# Nanobody variants against a CARDB domain-containing protein

Target, a CARDB domain-containing protein (possibly a single domain of it): MAVKISGVNLSANTTANIGQAGSNGGTYTVHILNRGTSSAFVQLGVGDSSATFDTSQKLLENTSVGVNESISFSPVVAGGSDYVIGRSTVANVNMVMMGHDE

Starting nanobody (VHH): QVQLVESGGGLVQAGGSLRLSCAASGLIFDIFLSGWFRQAPGKEREFVAAIIFGGIIEYADSVKGRFTISRDNSKNTQYLQMNSLKPEDTAVYYCAALGLSGENPDELDLYWGQGTQVTVSS

Structure prediction before any mutation:
């Protein structure tokens, strides 16, 4: 198993990759911090298309994170070469994943 | 340009202590994730300790209670205090950090130092 670390600083209402699993998949923890100026609603998902997920691929939907608050979600399990994907209603929400590729 | 420079490795007897330092330039430790990883010969690189978002601290189970990660923001330097060292702690220790890339403003890059050798003799 190889260590995997990646992250993203989200723009408002933008879906982006937090990271991509290795060719054999992996298991991760995602940490989310709202450094914006208002409460955020966040989405977290896993899918096989870059920066794209649908309702069936979401692990968090409309989850509230207050200003300067953080939450963590574990485990996030991804298949081979899947993307771990995030979205926020406000800018300056950081999402970081750390874990292991299989 | 981002640079991470480790120091403080060396040879120490079992039960001893070492303090590793990692000074950064071109990247600020405070914002995303920074930490320490290690790799023994013939083994995969493994997680040791991390500071996430400037306040969430995680340790590998094998080092809890013995190792302490810390950061001095005024010097842009992170530290790993290693106490009660065991021969099993022998490895190259790497400083790592996430930072903004200049090419894609919403993607972070993972940066690594060159590593510092820690050898614990019995």
């Amino acid at each position: 198993m190889a260590v995997k670390i990646s992250g993203v600083n989200l723009s408002a209402n933008t879906t982006a990759n937090i990271g991509q699993a290795g060719s054999n998949g992996g298991t991760y923890t995602v940490h989310i911090l709202n450094r914006g100026t208002s409460s955020a609603f966040v989405q977290l998902g896993v899918g096989d298309s870059s920066a794209t997920f649908d309702t069936s691929q979401k692990l968090l939907e409309n989850t509230s994170v207050g200003v300067n608050e953080s939450i963590s979600f574990s485990p996030v399990v991804a298949g081979g070469s899947d993307y771990v994907i995030g979205r926020s209603t406000v800018a300056n929400v950081n999402m970081v994943m750390m874990g292991h590729d299989e | 340009q981002v640079q991470l420079v480790e120091s403080g490795g060396g040879l120490v007897q079992a039960g001893g202590s070492l303090r590793l330092s990692c000074a950064a330039s071109g990247l600020i430790f405070d914002i995303f994730l920074s930490g320490w990883f290690r790799q023994a010969p013939g083994k995969e690189r493994e997680f040791v300790a991390a500071i996430i978002f400037g306040g969430i601290i995680e340790y590998a189970d094998s080092v809890k209670g013995r190792f302490t990660i810390s950061r001095d923001n005024s010097k842009n330097t992170q530290y790993l205090q290693m106490n009660s060292l065991k021969p099993e702690d022998t490895a190259v220790y790497y400083c790592a950090a996430l930072g903004l890339s200049g090419e894609n403003p919403d993607e972070l890059d993972l940066y690594w130092g060159q590593g510092t050798q820690v050898t614990v003799s019995s």

The site lies mostly on β-strands. The target's Val3, Ile5, Val96 and Met98 offer a hydrophobic surface, with Gly7, Val8 and Asn9 along one stretch and His31, Ile32, Leu33 and Asn94 nearby. The nanobody covers it with Phe32 and Leu33 of CDR1, Ala50, Ile52 and Phe53 of CDR2, Leu98, Leu108 and Leu110 of CDR3, and framework residues Phe37 and Phe47. Its Glu44 hydrogen-bonds to the backbone at the target's N-terminus.

All structures and changes in binding here are computed, not measured. Numbering runs sequentially along each chain, with no antibody scheme. Each variant is made from and compared with the incumbent, the best design so far.

## 1. Leu33Glu/Phe53Val

With Leu33Glu/Phe53Val, the variant ranks lower than the starting design, which stays the incumbent. The binder's Leu33 in CDR1 rests on target Ile5, Val96 and Met98, while its Phe53 in CDR2 spans target His31, Ile32, Leu33, Asn94 and Val96. The variant has no reliable docked position. Placing a charge against hydrocarbon and shrinking the aromatic ring could each be costly, but their effects cannot be separated here.

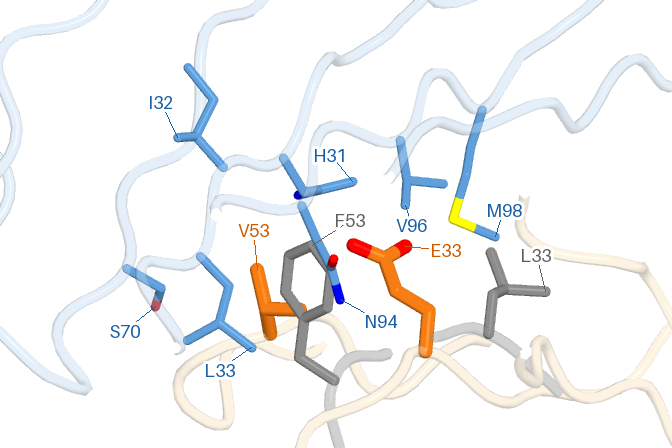
Leu33Glu/Phe53Val near target His31, Leu33, Val96 and Met98, with old side chains in gray, new ones in orange and target residues in blue. Each close-up shows one of several predicted models, with close polar atoms joined by dashes; a bond that most other predictions lack is treated as absent in the text.

## 2. Glu58Gln/Asp106His

Glu58Gln/Asp106His ranks higher and becomes the incumbent. Position 58 in CDR2 only grazes target His31 and Met98, before and after. In CDR3, Asp106 has little contact with target Val8 and Asn9, whereas His106 packs against Asn9, pairs backbones with it and adds hydrogen bonds to Asn9 and Ser11. The binder's Glu44 loses some of its hold on the target's N-terminus. The new contacts point toward position 106, but both edits remove a negative charge and neither is tested alone.

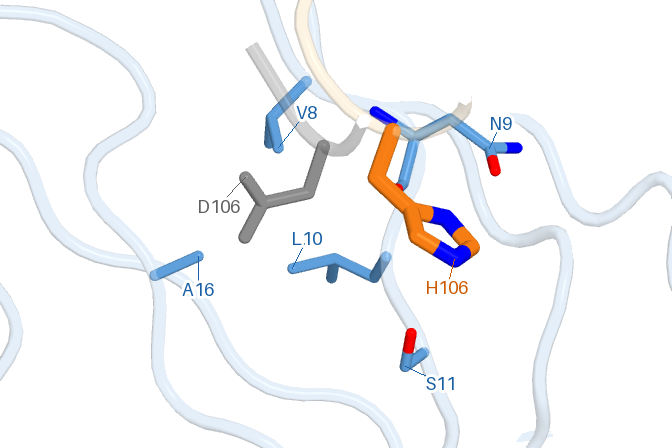
Asp106His beside target Val8, Asn9 and Ser11.

## 3. Phe32Ser

Phe32Ser weakens the modelled interaction and is dropped. The CDR1 ring lies against target Asn94, but serine only brushes Val96. Elsewhere, the binder's Ile31 picks up contacts with target Arg35 and Asn94, and its Leu100 meets Asn9. These apparently do not make up for the broad surface of the ring.

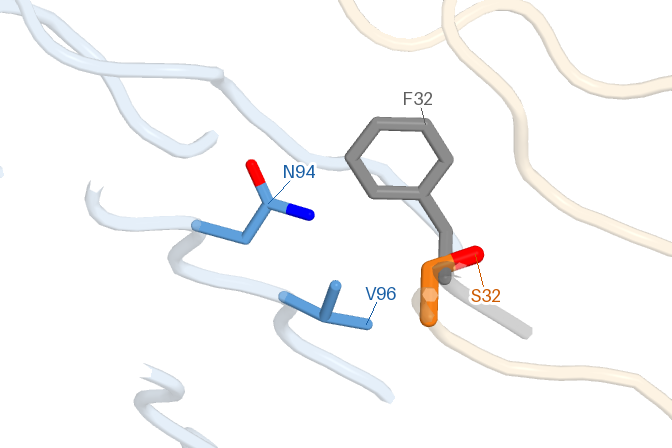
Phe32Ser with target Asn94 and Val96.

## 4. Leu98Val

Leu98Val makes the nanobody much less likely to bind, by the model. The binder's Leu98 in CDR3 sits against target Ile5, Ser6 and Val96, and with valine the complex cannot be placed with confidence. Valine is still hydrophobic, but it is shorter and branches next to the backbone, so it probably cannot fill the same space. Leucine stays.

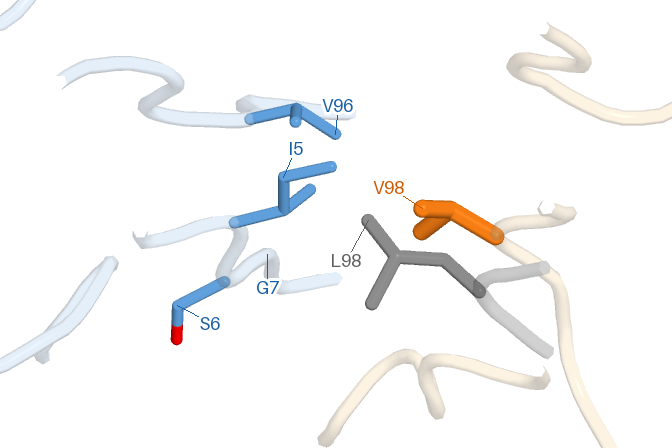
Leu98Val with target Ile5, Ser6 and Val96.

## 5. Ile56Arg

After Ile56Arg, the modelled interface deteriorates sharply, and the edit is discarded. Ile56 in CDR2 has only marginal contact with target His31, Ser70 and Ser72, yet arginine leaves no dependable pose. The old contacts do not explain so large an effect. A long, charged side chain may simply be hard to accommodate here.

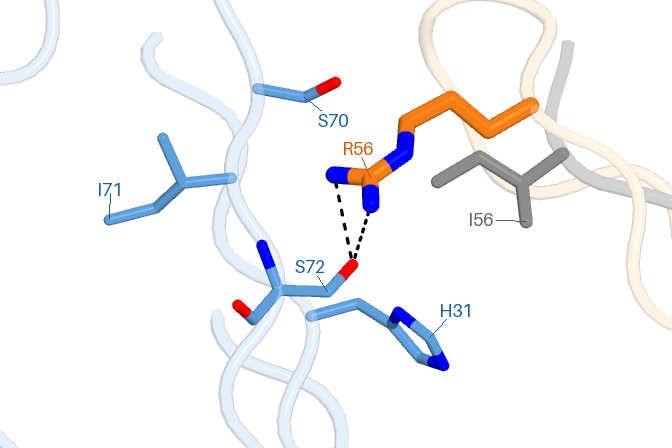
Ile56Arg near target His31, Ser70 and Ser72.

## 6. Phe53Leu

Phe53Leu ranks about level with the incumbent, which is retained. Leucine reaches the same target residues as the ring: His31, Ile32, Leu33, Asn94 and Val96. The binder's Leu33 slips off target Val96 at no evident cost. This CDR2 position seems not to need aromaticity, provided a hydrophobic side chain of suitable shape fills it.

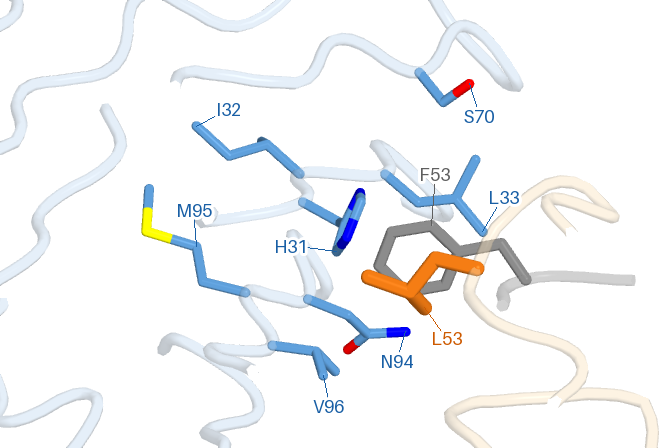
Phe53Leu among target His31, Ile32, Leu33, Asn94 and Val96.

## 7. Phe53Ile

Phe53Ile ranks far lower and is set aside. The packing around target His31, Leu33 and Val96 gives way to an uncertain pose. Isoleucine has the same atoms as leucine, so shape is the likely difference. It branches at the β-carbon, while leucine and phenylalanine both branch one carbon farther out. The valine in variant 1 is also β-branched, though it comes with another edit.

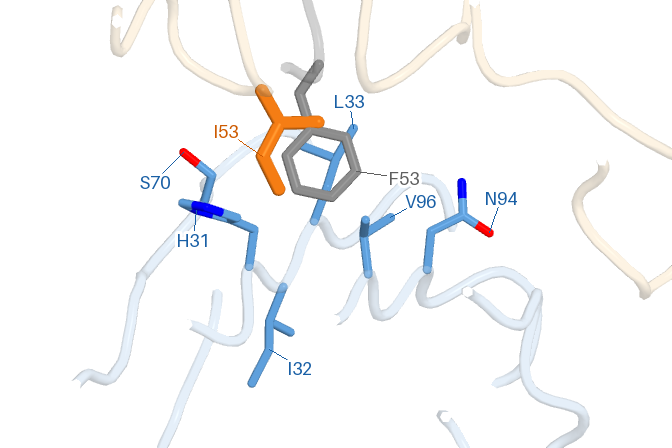
Phe53Ile with target His31, Leu33 and Val96.

## 8. His106Val

By the model, His106Val is less likely to bind, so histidine stays. His106 pairs its backbone with target Asn9 and also hydrogen-bonds to Ser11, but the valine variant yields no trustworthy pose. A nonpolar, β-branched residue may sit poorly at this polar spot, although the result does not show which contact matters.

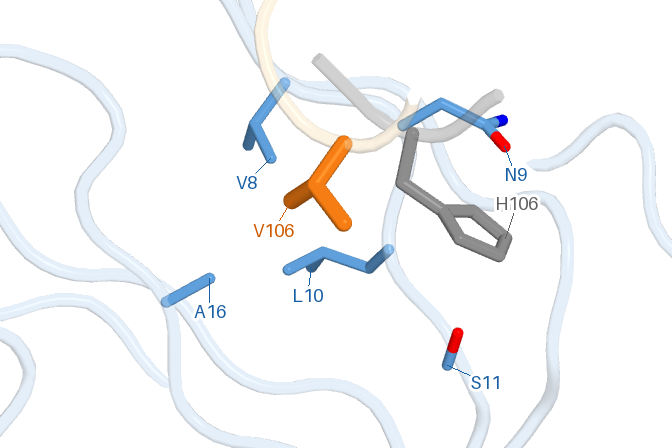
His106Val beside target Asn9, Leu10 and Ser11.

## 9. Phe53Tyr

The modelled interaction becomes much weaker with Phe53Tyr, and the incumbent stands. Phenylalanine fits among target His31, Ile32, Leu33, Asn94 and Val96, yet adding a hydroxyl leaves the docking unresolved. Plausibly the ring's tip has no spare room, or the hydroxyl would be buried without a hydrogen-bond partner.

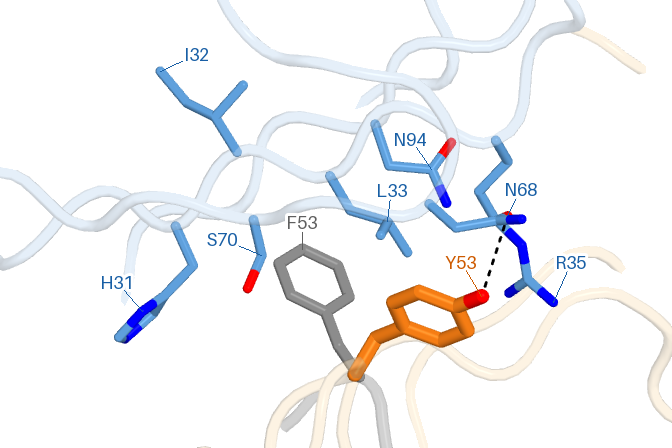
Phe53Tyr near target His31, Ile32, Leu33 and Asn94.

## 10. Leu33Phe

Leu33Phe leaves the modelled interface about as good as before and is not carried forward. The new CDR1 ring keeps leucine's contacts with target Ile5 and Met98 but misses Val96. The position appears to accept a larger hydrophobic group without profiting from it.

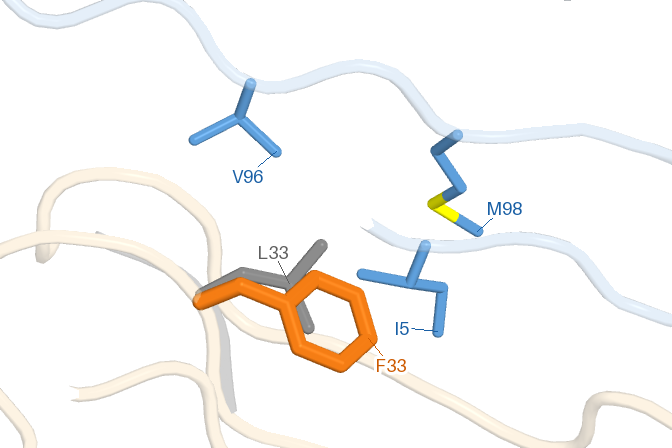
Leu33Phe with target Ile5, Val96 and Met98.

## 11. Leu108Met

Leu108Met greatly improves the modelled interface, and this variant takes over as incumbent. Leu108 in CDR3 packs against target Gly7 and Val8. Methionine keeps both, extends to Asn94 and Val96, and restores a backbone hydrogen bond with Gly7 seen in the starting design. Its longer, flexible, unbranched chain probably lets it bridge the two stretches of target while the backbone stays paired. The binder's Glu44 again packs on target Met1, while its Leu33 loses Ile5 and Val96.

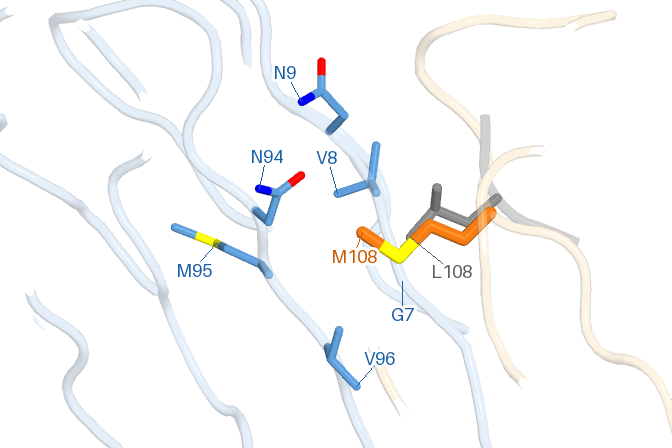
Leu108Met with target Gly7, Val8, Asn94 and Val96.

## 12. Met108Tyr

With Met108Tyr, the variant ranks far lower, so methionine is kept. Tyrosine lies against target Asn9, giving up the backbone bond to Gly7 and the packing on Gly7, Val8, Asn94 and Val96. The binder's His106 also loses hydrogen bonds to Asn9, including the backbone pairing. The rigid ring seems too bulky for methionine's place and likely pushes this part of CDR3 out of line.

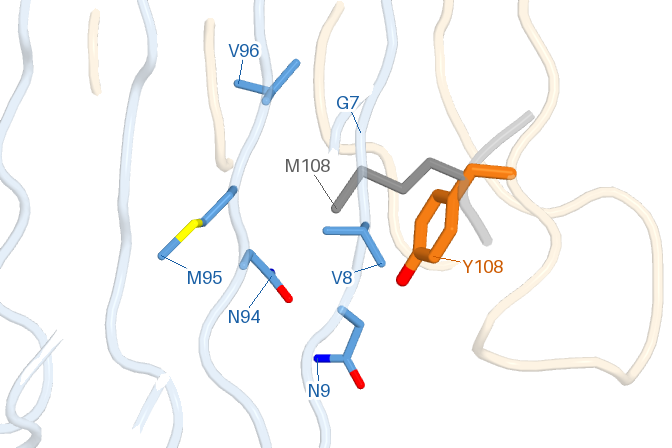
Met108Tyr near target Gly7, Val8, Asn9 and Val96.

## 13. His106Val with Met108 present

His106Val, now made in the Met108 background, weakens the modelled interaction greatly and is dropped. Valine keeps the backbone pairing with target Asn9 but lacks histidine's other hydrogen bonds to Asn9 and Ser11. Farther off, the binder's Glu44 lets go of target Met1 and its Phe53 leaves Asn94, while its Leu33 regains Ile5 and Val96. These scattered changes suggest that valine alters how the whole nanobody sits, so the missing bonds need not be the cause.

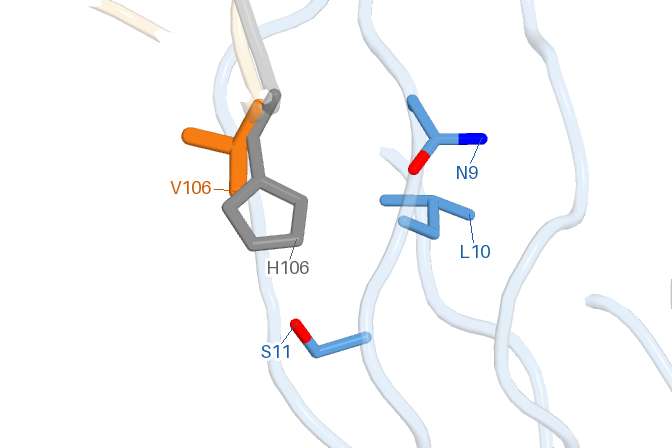
His106Val with target Asn9, Leu10 and Ser11.

## 14. Leu98Tyr/Pro105Ser

Leu98Tyr/Pro105Ser is far less likely to bind, by the model, and neither CDR3 edit is kept. The binder's Leu98 packs on target Ile5, Ser6 and Val96, while its Pro105 merely skims Asn9. No convincing pose emerges for the variant. Tyrosine could crowd the hydrophobic contact, and losing proline could loosen the loop; either or both may be responsible.

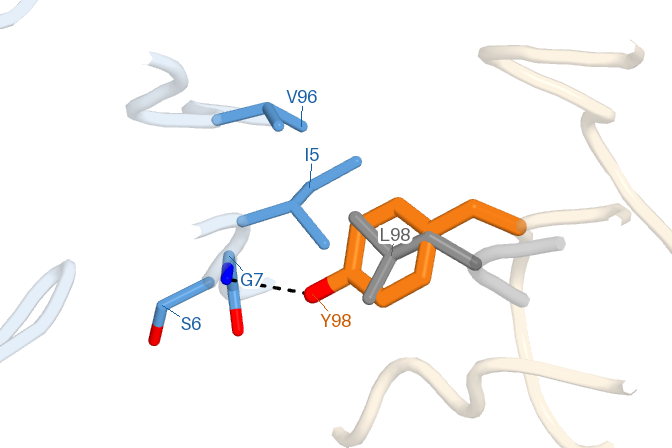
Leu98Tyr with target Ile5, Ser6 and Val96.

## 15. Gly55Arg

Gly55Arg strengthens the modelled interaction and gives a new incumbent. Glycine at this CDR2 position has no lasting contact with the target. Arginine hydrogen-bonds to both the backbone and side chain of target Asn68, and the binder's Leu33 returns to target Ile5. A long hydrogen-bond donor probably suits this polar rim because it adds a contact without displacing one. The same residue fares very differently next door at position 56, so placement seems to matter more than charge alone.

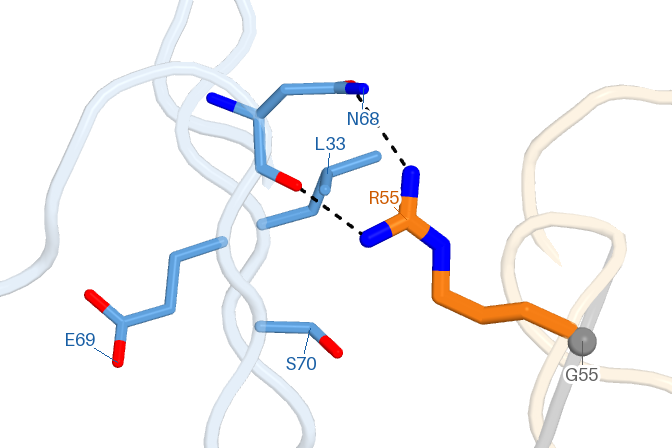
Gly55Arg near target Asn68, Glu69 and Ser70.

## 16. Leu100Pro

The modelled interface deteriorates with Leu100Pro, which is not adopted. Leu100 in CDR3 just grazes target Asn9, and proline makes no consistent contact. The binder's Met108 loses target Val96, its Phe37 loses Met98, and its Glu44 loses the backbone bond to Ala2. Its Ile31 and Leu33 gain contacts with target Arg35 and Val96, respectively. Proline's constrained backbone may reshape CDR3 and shift the packing around it.

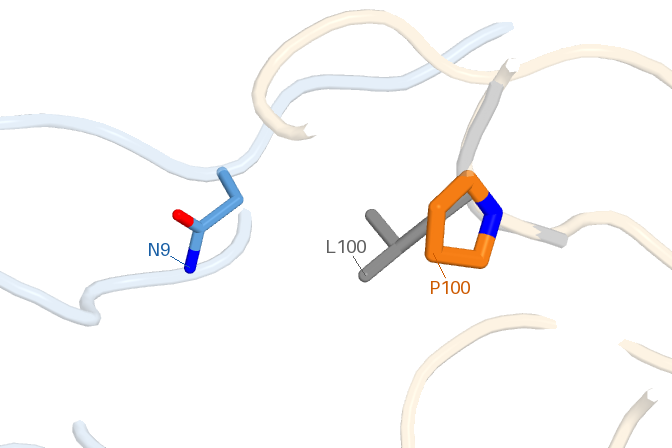
Leu100Pro with target Asn9.

## 17. Leu98Met/Leu100Ile

Leu98Met/Leu100Ile ranks lower, and both leucines remain. The binder's Met98 still meets target Ile5, Ser6 and Val96, and its Ile100 stays at the fringe of Asn9. Its Asp30 gains a salt bridge to target Arg35, Phe32 packs on that arginine, and the Pro105 backbone bonds to Asn9. Against this, the binder's Leu33 leaves target Met98 and its His106 loses a hydrogen bond to Asn9. The contacts do not clearly explain the result, and neither edit can be singled out.

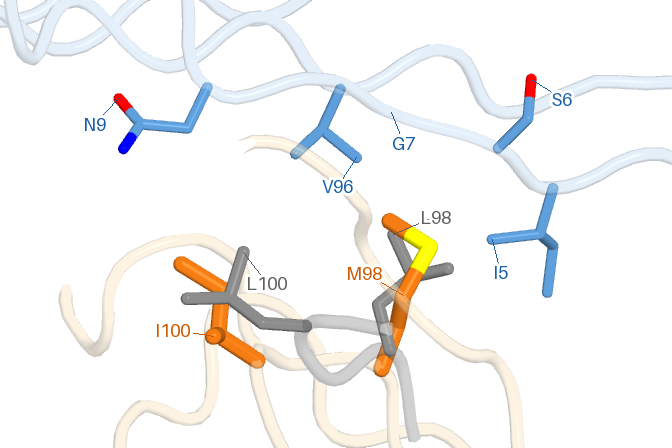
Leu98Met/Leu100Ile with target Ile5, Ser6, Asn9 and Val96.

## 18. His106Gly

His106Gly leaves the modelled interaction essentially unchanged, and the incumbent keeps its histidine. Glycine preserves the backbone pairing with target Asn9 but drops the other hydrogen bonds to Asn9 and Ser11, while the binder's Met108 gains packing on Asn9. The histidine side chain therefore looks dispensable. Since valine keeps the same pairing in variant 13 and still ranks far lower, its penalty more likely comes from its own branched, nonpolar shape.

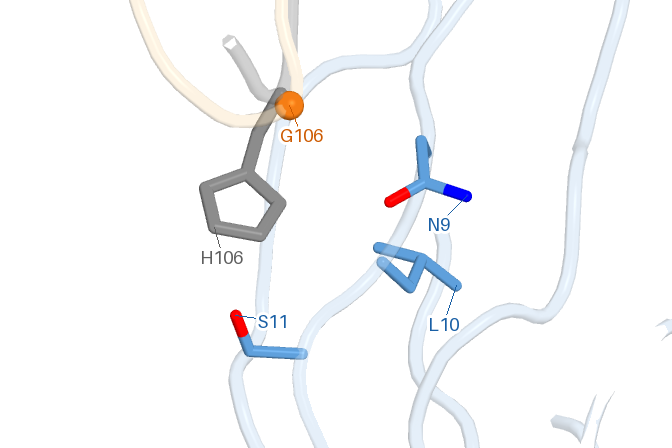
His106Gly beside target Asn9, Leu10 and Ser11.

## The best design

Variant 15 is the best overall, carrying Gly55Arg/Glu58Gln/Asp106His/Leu108Met. It ranks far higher than the starting design, and its interface is predicted with confidence.

Final sequence: QVQLVESGGGLVQAGGSLRLSCAASGLIFDIFLSGWFRQAPGKEREFVAAIIFGRIIQYADSVKGRFTISRDNSKNTQYLQMNSLKPEDTAVYYCAALGLSGENPHEMDLYWGQGTQVTVSS

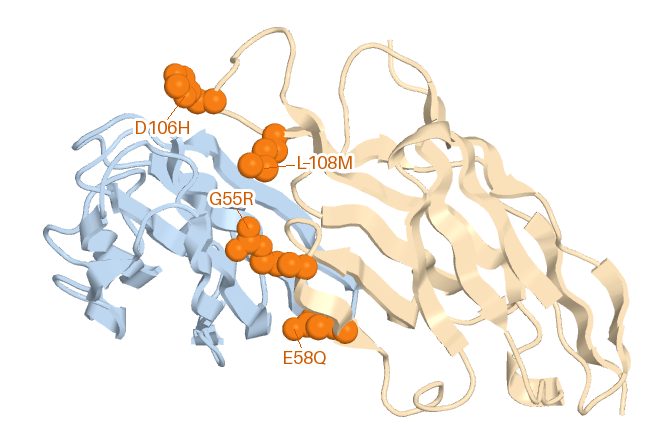
The final complex, with the target in pale blue, the binder in pale orange and side chains that differ from the start as orange spheres.

## What this target wants from a binder

The predictions favor close hydrophobic cover of target Val3, Ile5, Val96 and Met98. Binder positions 33 and 98 contribute to it, along with Phe37, Phe47, Ala50 and Leu110, which are never varied. Leucine is preferred at 98, while 33 accepts leucine or phenylalanine. Beside this patch, the model favors phenylalanine over serine at 32, against target Asn94, and phenylalanine or leucine at 53, against target His31, Ile32 and Leu33.

Along the target's Gly7 to Asn9 stretch, the predictions favor backbone pairing with CDR3. Methionine at binder position 108 gives the largest predicted gain, keeping that pairing while reaching target Asn94 and Val96. Histidine and glycine serve about equally at 106. At the polar rim, arginine at binder position 55 is favored, with target Asn68 as its partner.

The predictions argue against β-branched residues at binder positions 53, 98 and 106, tyrosine at 53 and 108, arginine at 56 and proline at 100. Across these modelled variants, a side chain's shape and reach appear to count for as much as its hydrophobicity.